The target is an HPr domain-containing protein from Butyricicoccus.

Target sequence: MKQFQYTITRDHGICCRSAAALAKISKEHGDCIEIKKGETSVSASRMMAVMWLNIRCGDTICVSADGENEASAVHSIRSYCAANL

Starting antibody Fv, numbered sequentially along each chain: VH: QVQLQQSGPGLVKPSQTLSLTCGISGDSITSTGVDWNWLRQSPSRGLEWLGRTFYQSKWQNDYAVSMKSRITINPDTSRNQFSLQLNSVTPEDTAVYYCARLAYRIGGDDAMAIDVWGRGTLVTVSS VL: QSVLTQPPSASGTPGQRVTISCSGSSSNIGLMGVNWYQQVPGKPPKLLIYYNDKRPSGVSDRFSGSKSGTSASLAISGLQSEDEADYYCEAYDERLGGLVFGGGTKLTVL

All structures and binding changes here are computed predictions, not laboratory measurements.

## Step 1: VH 34

Q: In CDR-H1 of the starting design, our reference, the backbone of VH V34 hydrogen-bonds to target W52. What does VH V34→I do?

A: It is predicted to boost binding and becomes the reference. I34 only grazes W52, while VL E94 gains a salt bridge to target R17. The extra methyl group may shift how the antibody sits, but the local contacts do not explain the gain.

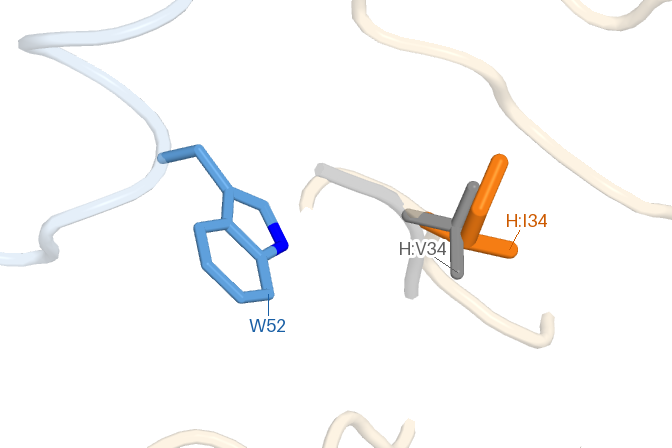
VH V34→I beside target W52, with the old side chain gray, the new one orange and target residues blue. Throughout, dashed lines are the polar contacts of just the one model drawn; some don't hold up in repeat predictions, and the text doesn't count them.

## Step 2: VH 104 and 111

Q: In CDR-H3, VH Y104 lies against target M48 and W52, and its backbone hydrogen-bonds to target R46. VH A111 brushes M48. How does VH Y104→D/A111→K fare?

A: The predicted loss is large, and the complex cannot be modelled reliably. Charges are probably costly beside these nonpolar side chains, though neither replacement can be blamed alone.

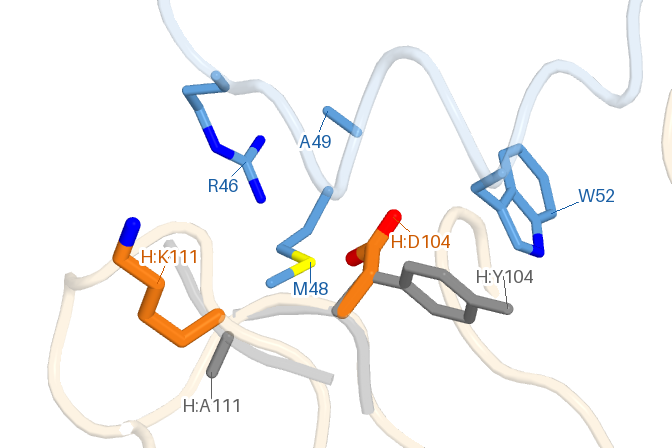
VH Y104→D/A111→K overlaid on the reference pose, with target R46, M48, A49 and W52.

## Step 3: VH 32

Q: VH T32 in CDR-H1 rests against target W52. What follows from VH T32→R?

A: The variant ranks lower. R32 still touches W52 and hydrogen-bonds to the backbone of target S41, and VH Y104 picks up target M51. These additions may not repay the cost of confining a long, charged side chain.

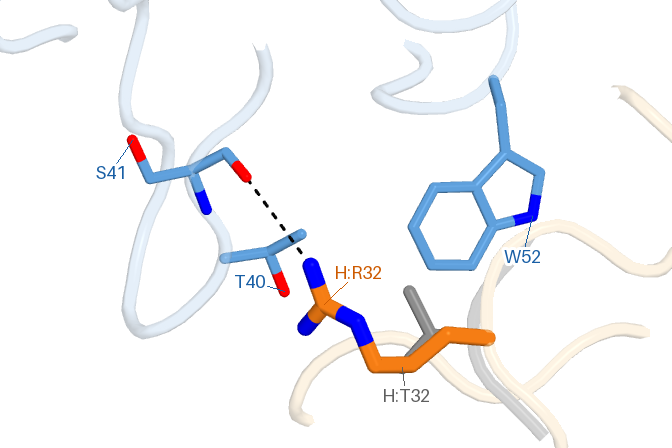
VH T32→R with target T40, S41 and W52.

## Step 4: VH 104

Q: VH Y104 meets target M48 and W52 with its ring and target R46 with its backbone. What is expected of VH Y104→P?

A: It is strongly disfavored by the calculation, which finds no dependable binding arrangement. Proline removes the aromatic ring and the backbone NH and restricts the loop's shape, any of which could matter.

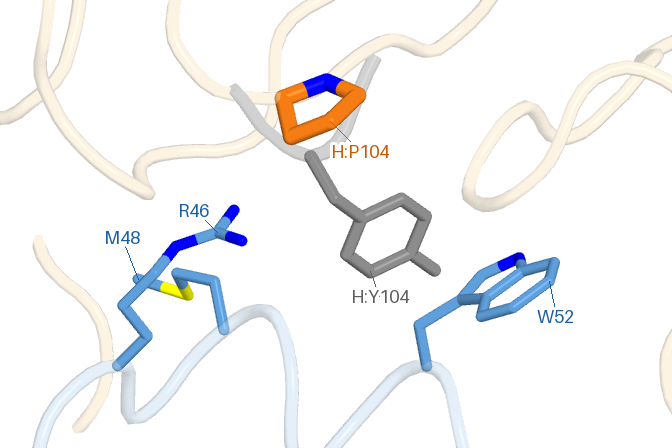
VH Y104→P overlaid on the reference pose, with target R46, M48 and W52.

## Step 5: VH 104

Q: What if VH Y104→W puts a larger ring against target M48 and W52?

A: This is predicted to diminish binding sharply. W104 touches M48, W52 and also target M51, but loses the backbone bond to target R46. VH D35 and F54 let go of W52, and VH R105 leaves R46. The indole seems to fit only at its neighbors' expense.

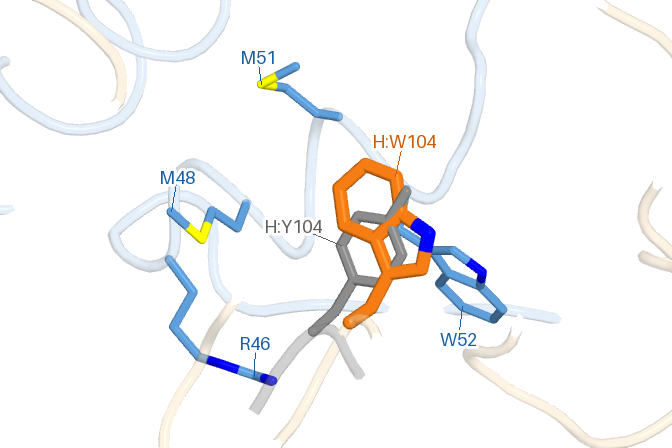
VH Y104→W with target R46, M48, M51 and W52.

## Step 6: VH 110 and VL 31

Q: VH D110 in CDR-H3 touches target R46 and M48, forms a salt bridge with R46, and hydrogen-bonds to the backbone of target M47, M48 and A49. VL L31 in CDR-L1 contacts target C16 and R17. What comes of VH D110→L/VL L31→E?

A: The pair ranks far lower, with no trustworthy placement on the target. Target M47 to A49 begin a helix, where free backbone NH groups welcome a carboxylate, and leucine cannot bond to them. That is a plausible cause, but the VL replacement may contribute.

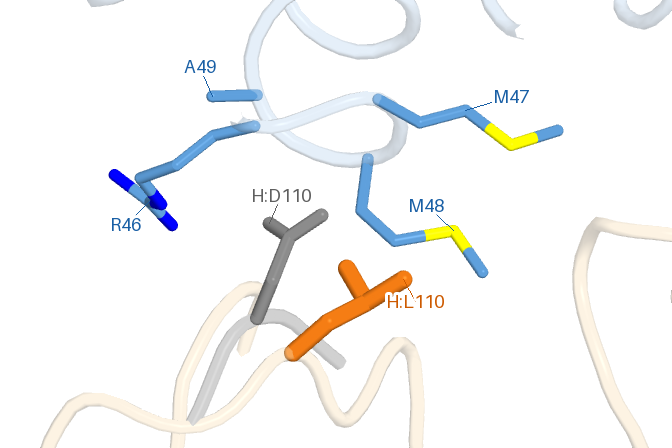
VH D110→L overlaid on the reference pose, with target R46, M47, M48 and A49.

## Step 7: VH 35

Q: In the reference, VH D35 of CDR-H1 hydrogen-bonds to target W52. How does VH D35→W compare?

A: It brings a large predicted loss. W35 leans on W52 without the hydrogen bond. VH Y104 gains target A49, but VH F54 loses W52, and both VH Y104 and R105 lose their links to target R46. A bulky ring probably crowds a site suited to a small polar group.

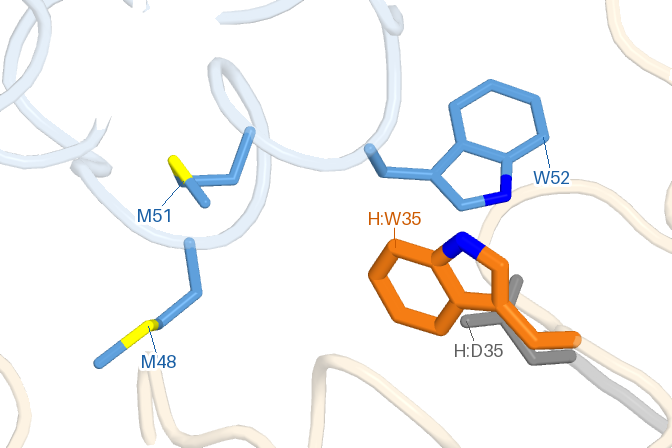
VH D35→W with target M48, M51 and W52.

## Step 8: VH 52 and 104

Q: VH R52 in CDR-H2 makes only glancing contact with target N54, while VH Y104 touches target R46, M48 and W52. What is the effect of VH R52→Y/Y104→W?

A: The calculation heavily disfavors it and leaves the docking uncertain. VH Y104→W is already damaging alone, and the tyrosine does not rescue it. The tyrosine's own effect is unknown.

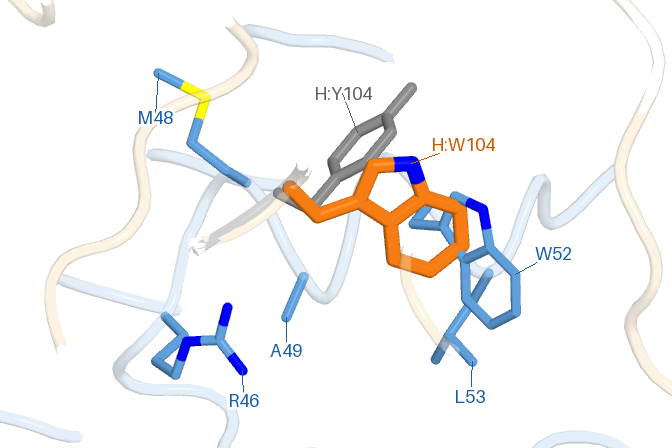
VH Y104→W overlaid on the reference pose, with target R46, M48, A49, W52 and L53.

## Step 9: VH 110

Q: VH D110 pairs with target R46 and the backbone of target M47 to A49. What happens when VH D110→K reverses its charge?

A: Predicted binding falls steeply, and no reliable complex emerges. Lysine cannot accept the helix's hydrogen bonds and would bring positive charge close to R46. This single replacement shows that the position matters in its own right.

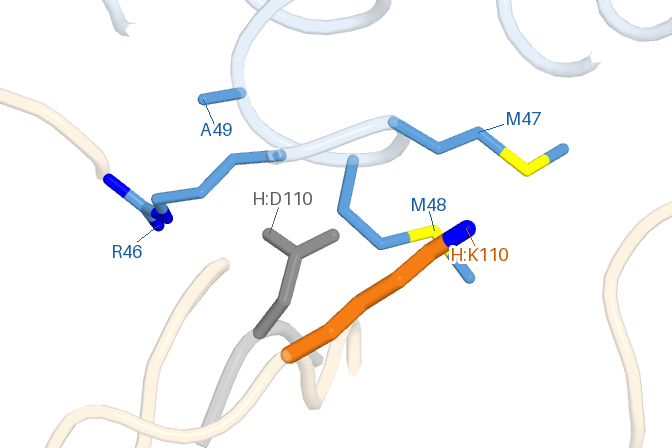
VH D110→K overlaid on the reference pose, with target R46, M47, M48 and A49.

## Step 10: VH 54 and 104

Q: VH F54 in CDR-H2 lies against target W52 and N54, and VH Y104 touches target R46, M48 and W52. Where does VH F54→N/Y104→P rank?

A: It ranks far below the reference, without a well-defined binding mode. The pair takes aromatic neighbors away from W52, but the proline alone gives a similar result, so little can be learned about the asparagine.

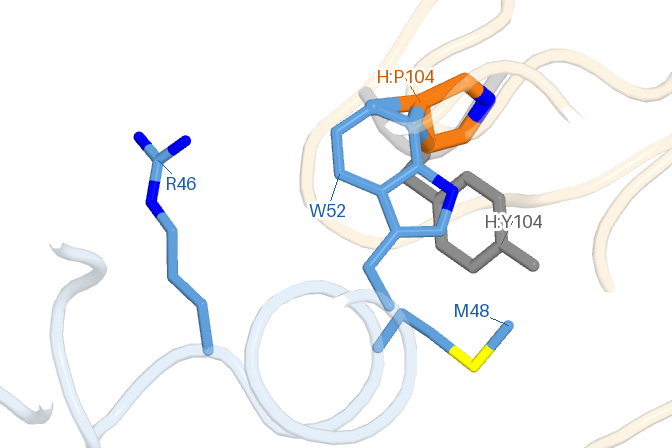
VH Y104→P with target R46, M48 and W52.

## Step 11: VH 32 and 104

Q: VH T32 and Y104 both contact target W52, and Y104 also meets target M48 and R46. What does VH T32→F/Y104→M do?

A: It is predicted to diminish binding. F32 reaches target T40 and V42 as well as W52, and M104 keeps the tyrosine's partners, including the backbone bond to R46. Flexible methionine may fit here more easily than tryptophan, but the contacts do not reveal which replacement causes the loss.

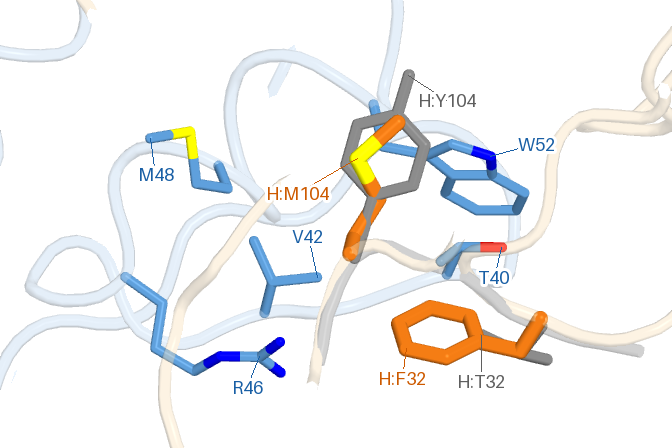
VH T32→F/Y104→M with target T40, V42, R46, M48 and W52.

## Step 12: VH 52 and 110

Q: VH R52 skims target N54, and VH D110 engages target R46 and the backbone of target M47 to A49. How does VH R52→N/D110→V turn out?

A: The result is a severe predicted loss, with no credible bound structure. Like leucine and lysine, valine cannot accept hydrogen bonds at the start of the helix. That fits every variant at VH 110, although the asparagine's share is not isolated.

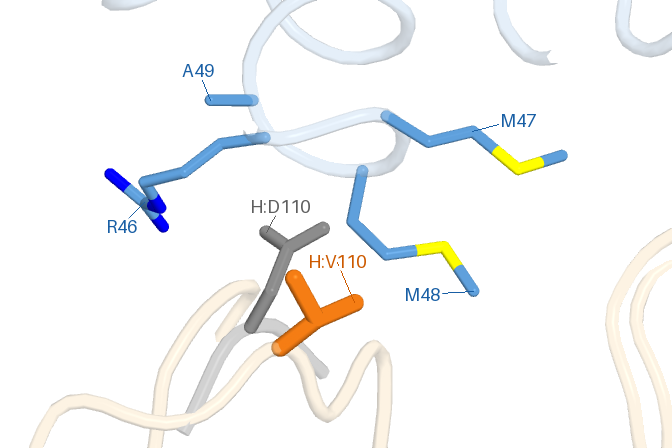
VH D110→V overlaid on the reference pose, with target R46, M47, M48 and A49.

## Step 13: VH 33 and 60

Q: VH G33 in CDR-H1 hardly reaches target W52, and VH Q60 in CDR-H2 hydrogen-bonds to target N54. What is the outcome of VH G33→L/Q60→N?

A: The pair is favored by the calculation and becomes the reference, with VH I34 carried forward. L33 settles against target A49 and W52, and the shorter N60 keeps the bond to N54. Leucine plausibly fills space that glycine leaves empty, but neither replacement is tested alone.

The gain comes despite losses at target R46: the VH Y104 backbone bond, the VH R105 contact and the VH D110 salt bridge. This suggests that D110 matters more for its bonds to the helix backbone.

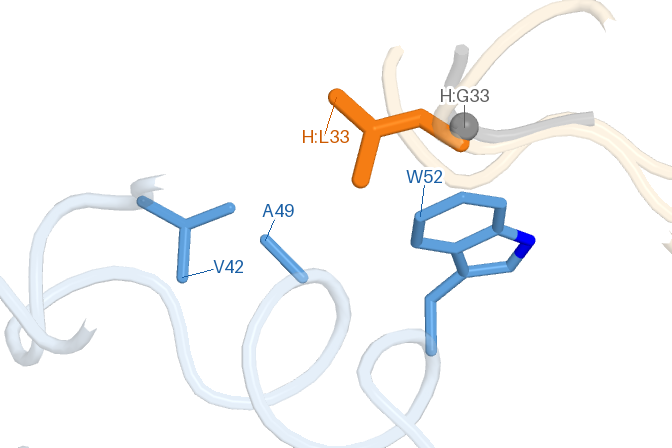
VH G33→L with target V42, A49 and W52.

## Step 14: VL 31

Q: VL L31 sits against target C16 and R17. What does VL L31→F change?

A: Predicted binding is essentially unchanged, so the reference stays. F31 keeps those partners and adds target A20 and M47, and VL M32 also meets M47. There appears to be room for a ring, but the wider contact brings no clear benefit.

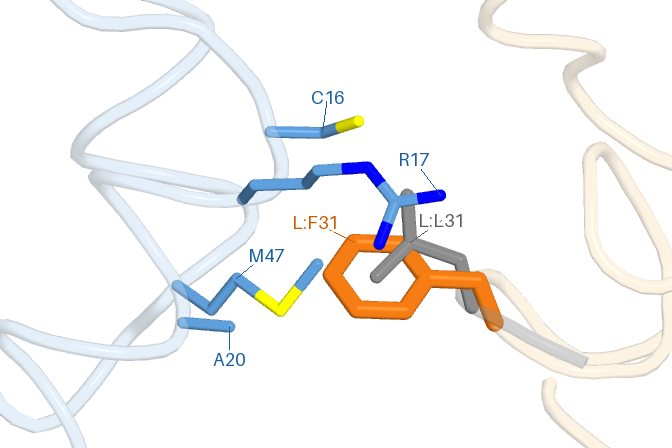
VL L31→F with target C16, R17, A20 and M47.

## Step 15: VH 104

Q: In the current reference, VH Y104 contacts target M48 and W52. How does VH Y104→E fare?

A: It ranks much lower, and its position on the target is unresolved. A carboxylate is probably a poor partner for this nonpolar surface. Since the reference already lacks the backbone bond to target R46, the result points to the tyrosine side chain itself.

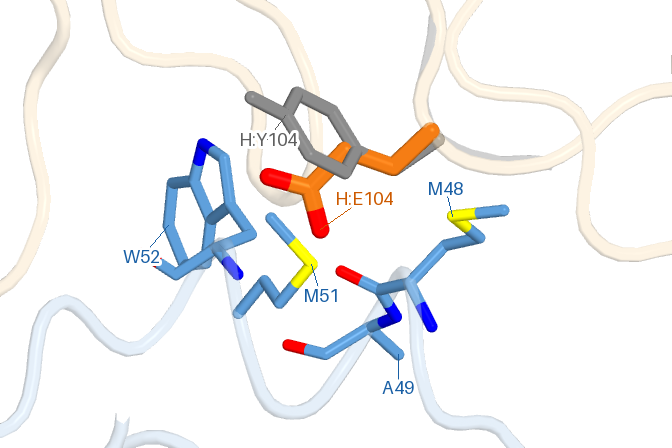
VH Y104→E overlaid on the reference pose, with target M48, A49, M51 and W52.

## Step 16: VH 54

Q: The ring of VH F54 touches target W52 and N54. What follows from VH F54→L?

A: The calculation rates it about level with the reference, and it is not kept. L54 holds W52 but not N54, which gains a hydrogen bond from VH R52. VL M32 also picks up target M47. A nonpolar side chain seems sufficient here, aromatic or not.

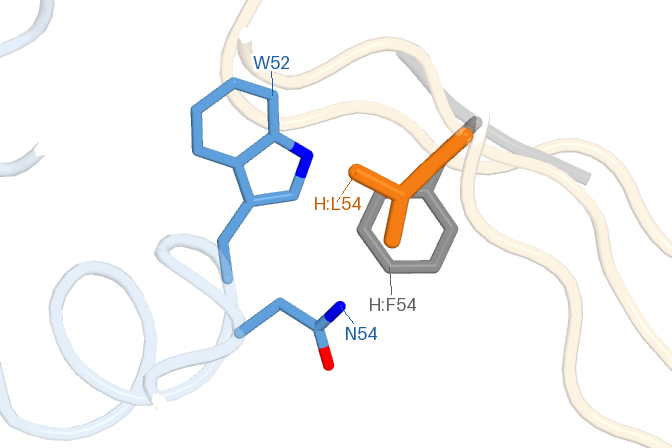
VH F54→L with target W52 and N54.

## Step 17: VH 58

Q: VH K58 in CDR-H2 has no persistent contact with the target. What is expected of VH K58→S?

A: There is no appreciable predicted change, and the reference stands. Serine makes no lasting contact either, so this position probably contributes little to the interface.

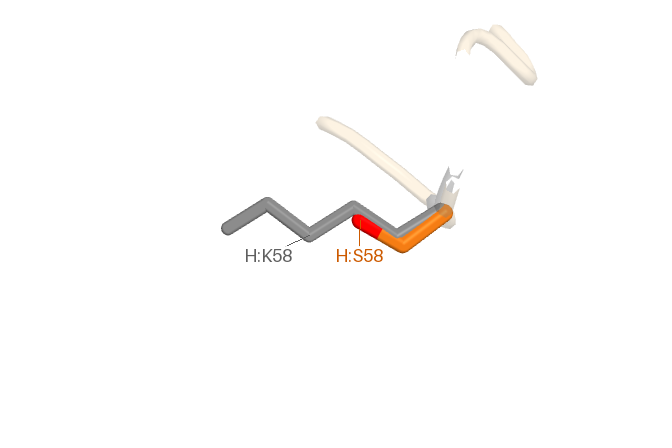
VH K58→S, with no target residue near enough to be drawn.

## Step 18: VH 32 and 54

Q: VH T32 and F54 both touch target W52, and F54 also meets target N54. What does VH T32→R/F54→L do?

A: It ranks about the same and is not adopted. R32 touches W52 and again bonds to the backbone of target S41, L54 contacts W52 and N54, and VL M32 gains target M47. VH Q56, however, loses its hydrogen bonds and packing with target K37, so the changes may cancel. Arginine alone ranks lower in step 3, but the reference has since changed, so the difference cannot be credited to L54.

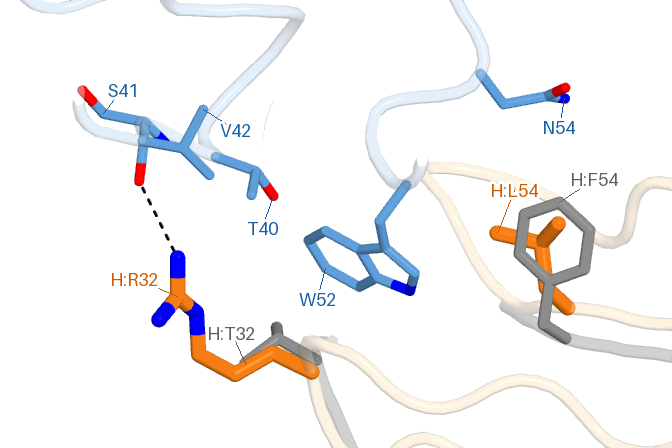
VH T32→R/F54→L with target T40, S41, V42, W52 and N54.

## The resulting design

The best design carries VH G33→L/V34→I/Q60→N. It ranks far higher than the start, and its interface is predicted with confidence.

Final sequence: VH: QVQLQQSGPGLVKPSQTLSLTCGISGDSITSTLIDWNWLRQSPSRGLEWLGRTFYQSKWNNDYAVSMKSRITINPDTSRNQFSLQLNSVTPEDTAVYYCARLAYRIGGDDAMAIDVWGRGTLVTVSS VL: QSVLTQPPSASGTPGQRVTISCSGSSSNIGLMGVNWYQQVPGKPPKLLIYYNDKRPSGVSDRFSGSKSGTSASLAISGLQSEDEADYYCEAYDERLGGLVFGGGTKLTVL

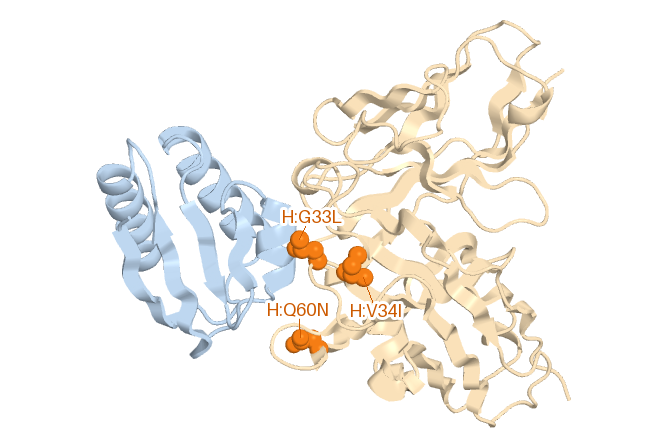
The whole final complex, with the target pale blue, the antibody pale orange and side chains that differ from the start as orange spheres.

The predictions favor a close, mostly nonpolar fit around target M48 and W52. Tyrosine at VH 104 spans both, and no tested alternative matches it. Around W52, the preferred arrangement has threonine at VH 32, leucine at 33, isoleucine at 34, a hydrogen-bonding aspartate at 35, and phenylalanine or leucine at 54. VH M112 and VL Y51 add to the cover of M48.

Among polar contacts, the calculation favors aspartate at VH 110, facing the backbone of target M47 to A49. VH N60 bonds to target N54, VH Q56 to target K37, and VL E94 pairs with target R17. VL L31, M32 and Y92 gather around target C16, with phenylalanine tolerated at VL 31.

The predictions argue against charge, proline or tryptophan at VH 104, tryptophan at VH 35, and giving up the carboxylate at VH 110. Extra contacts alone are no sign of a predicted gain, especially when a larger side chain displaces its neighbors.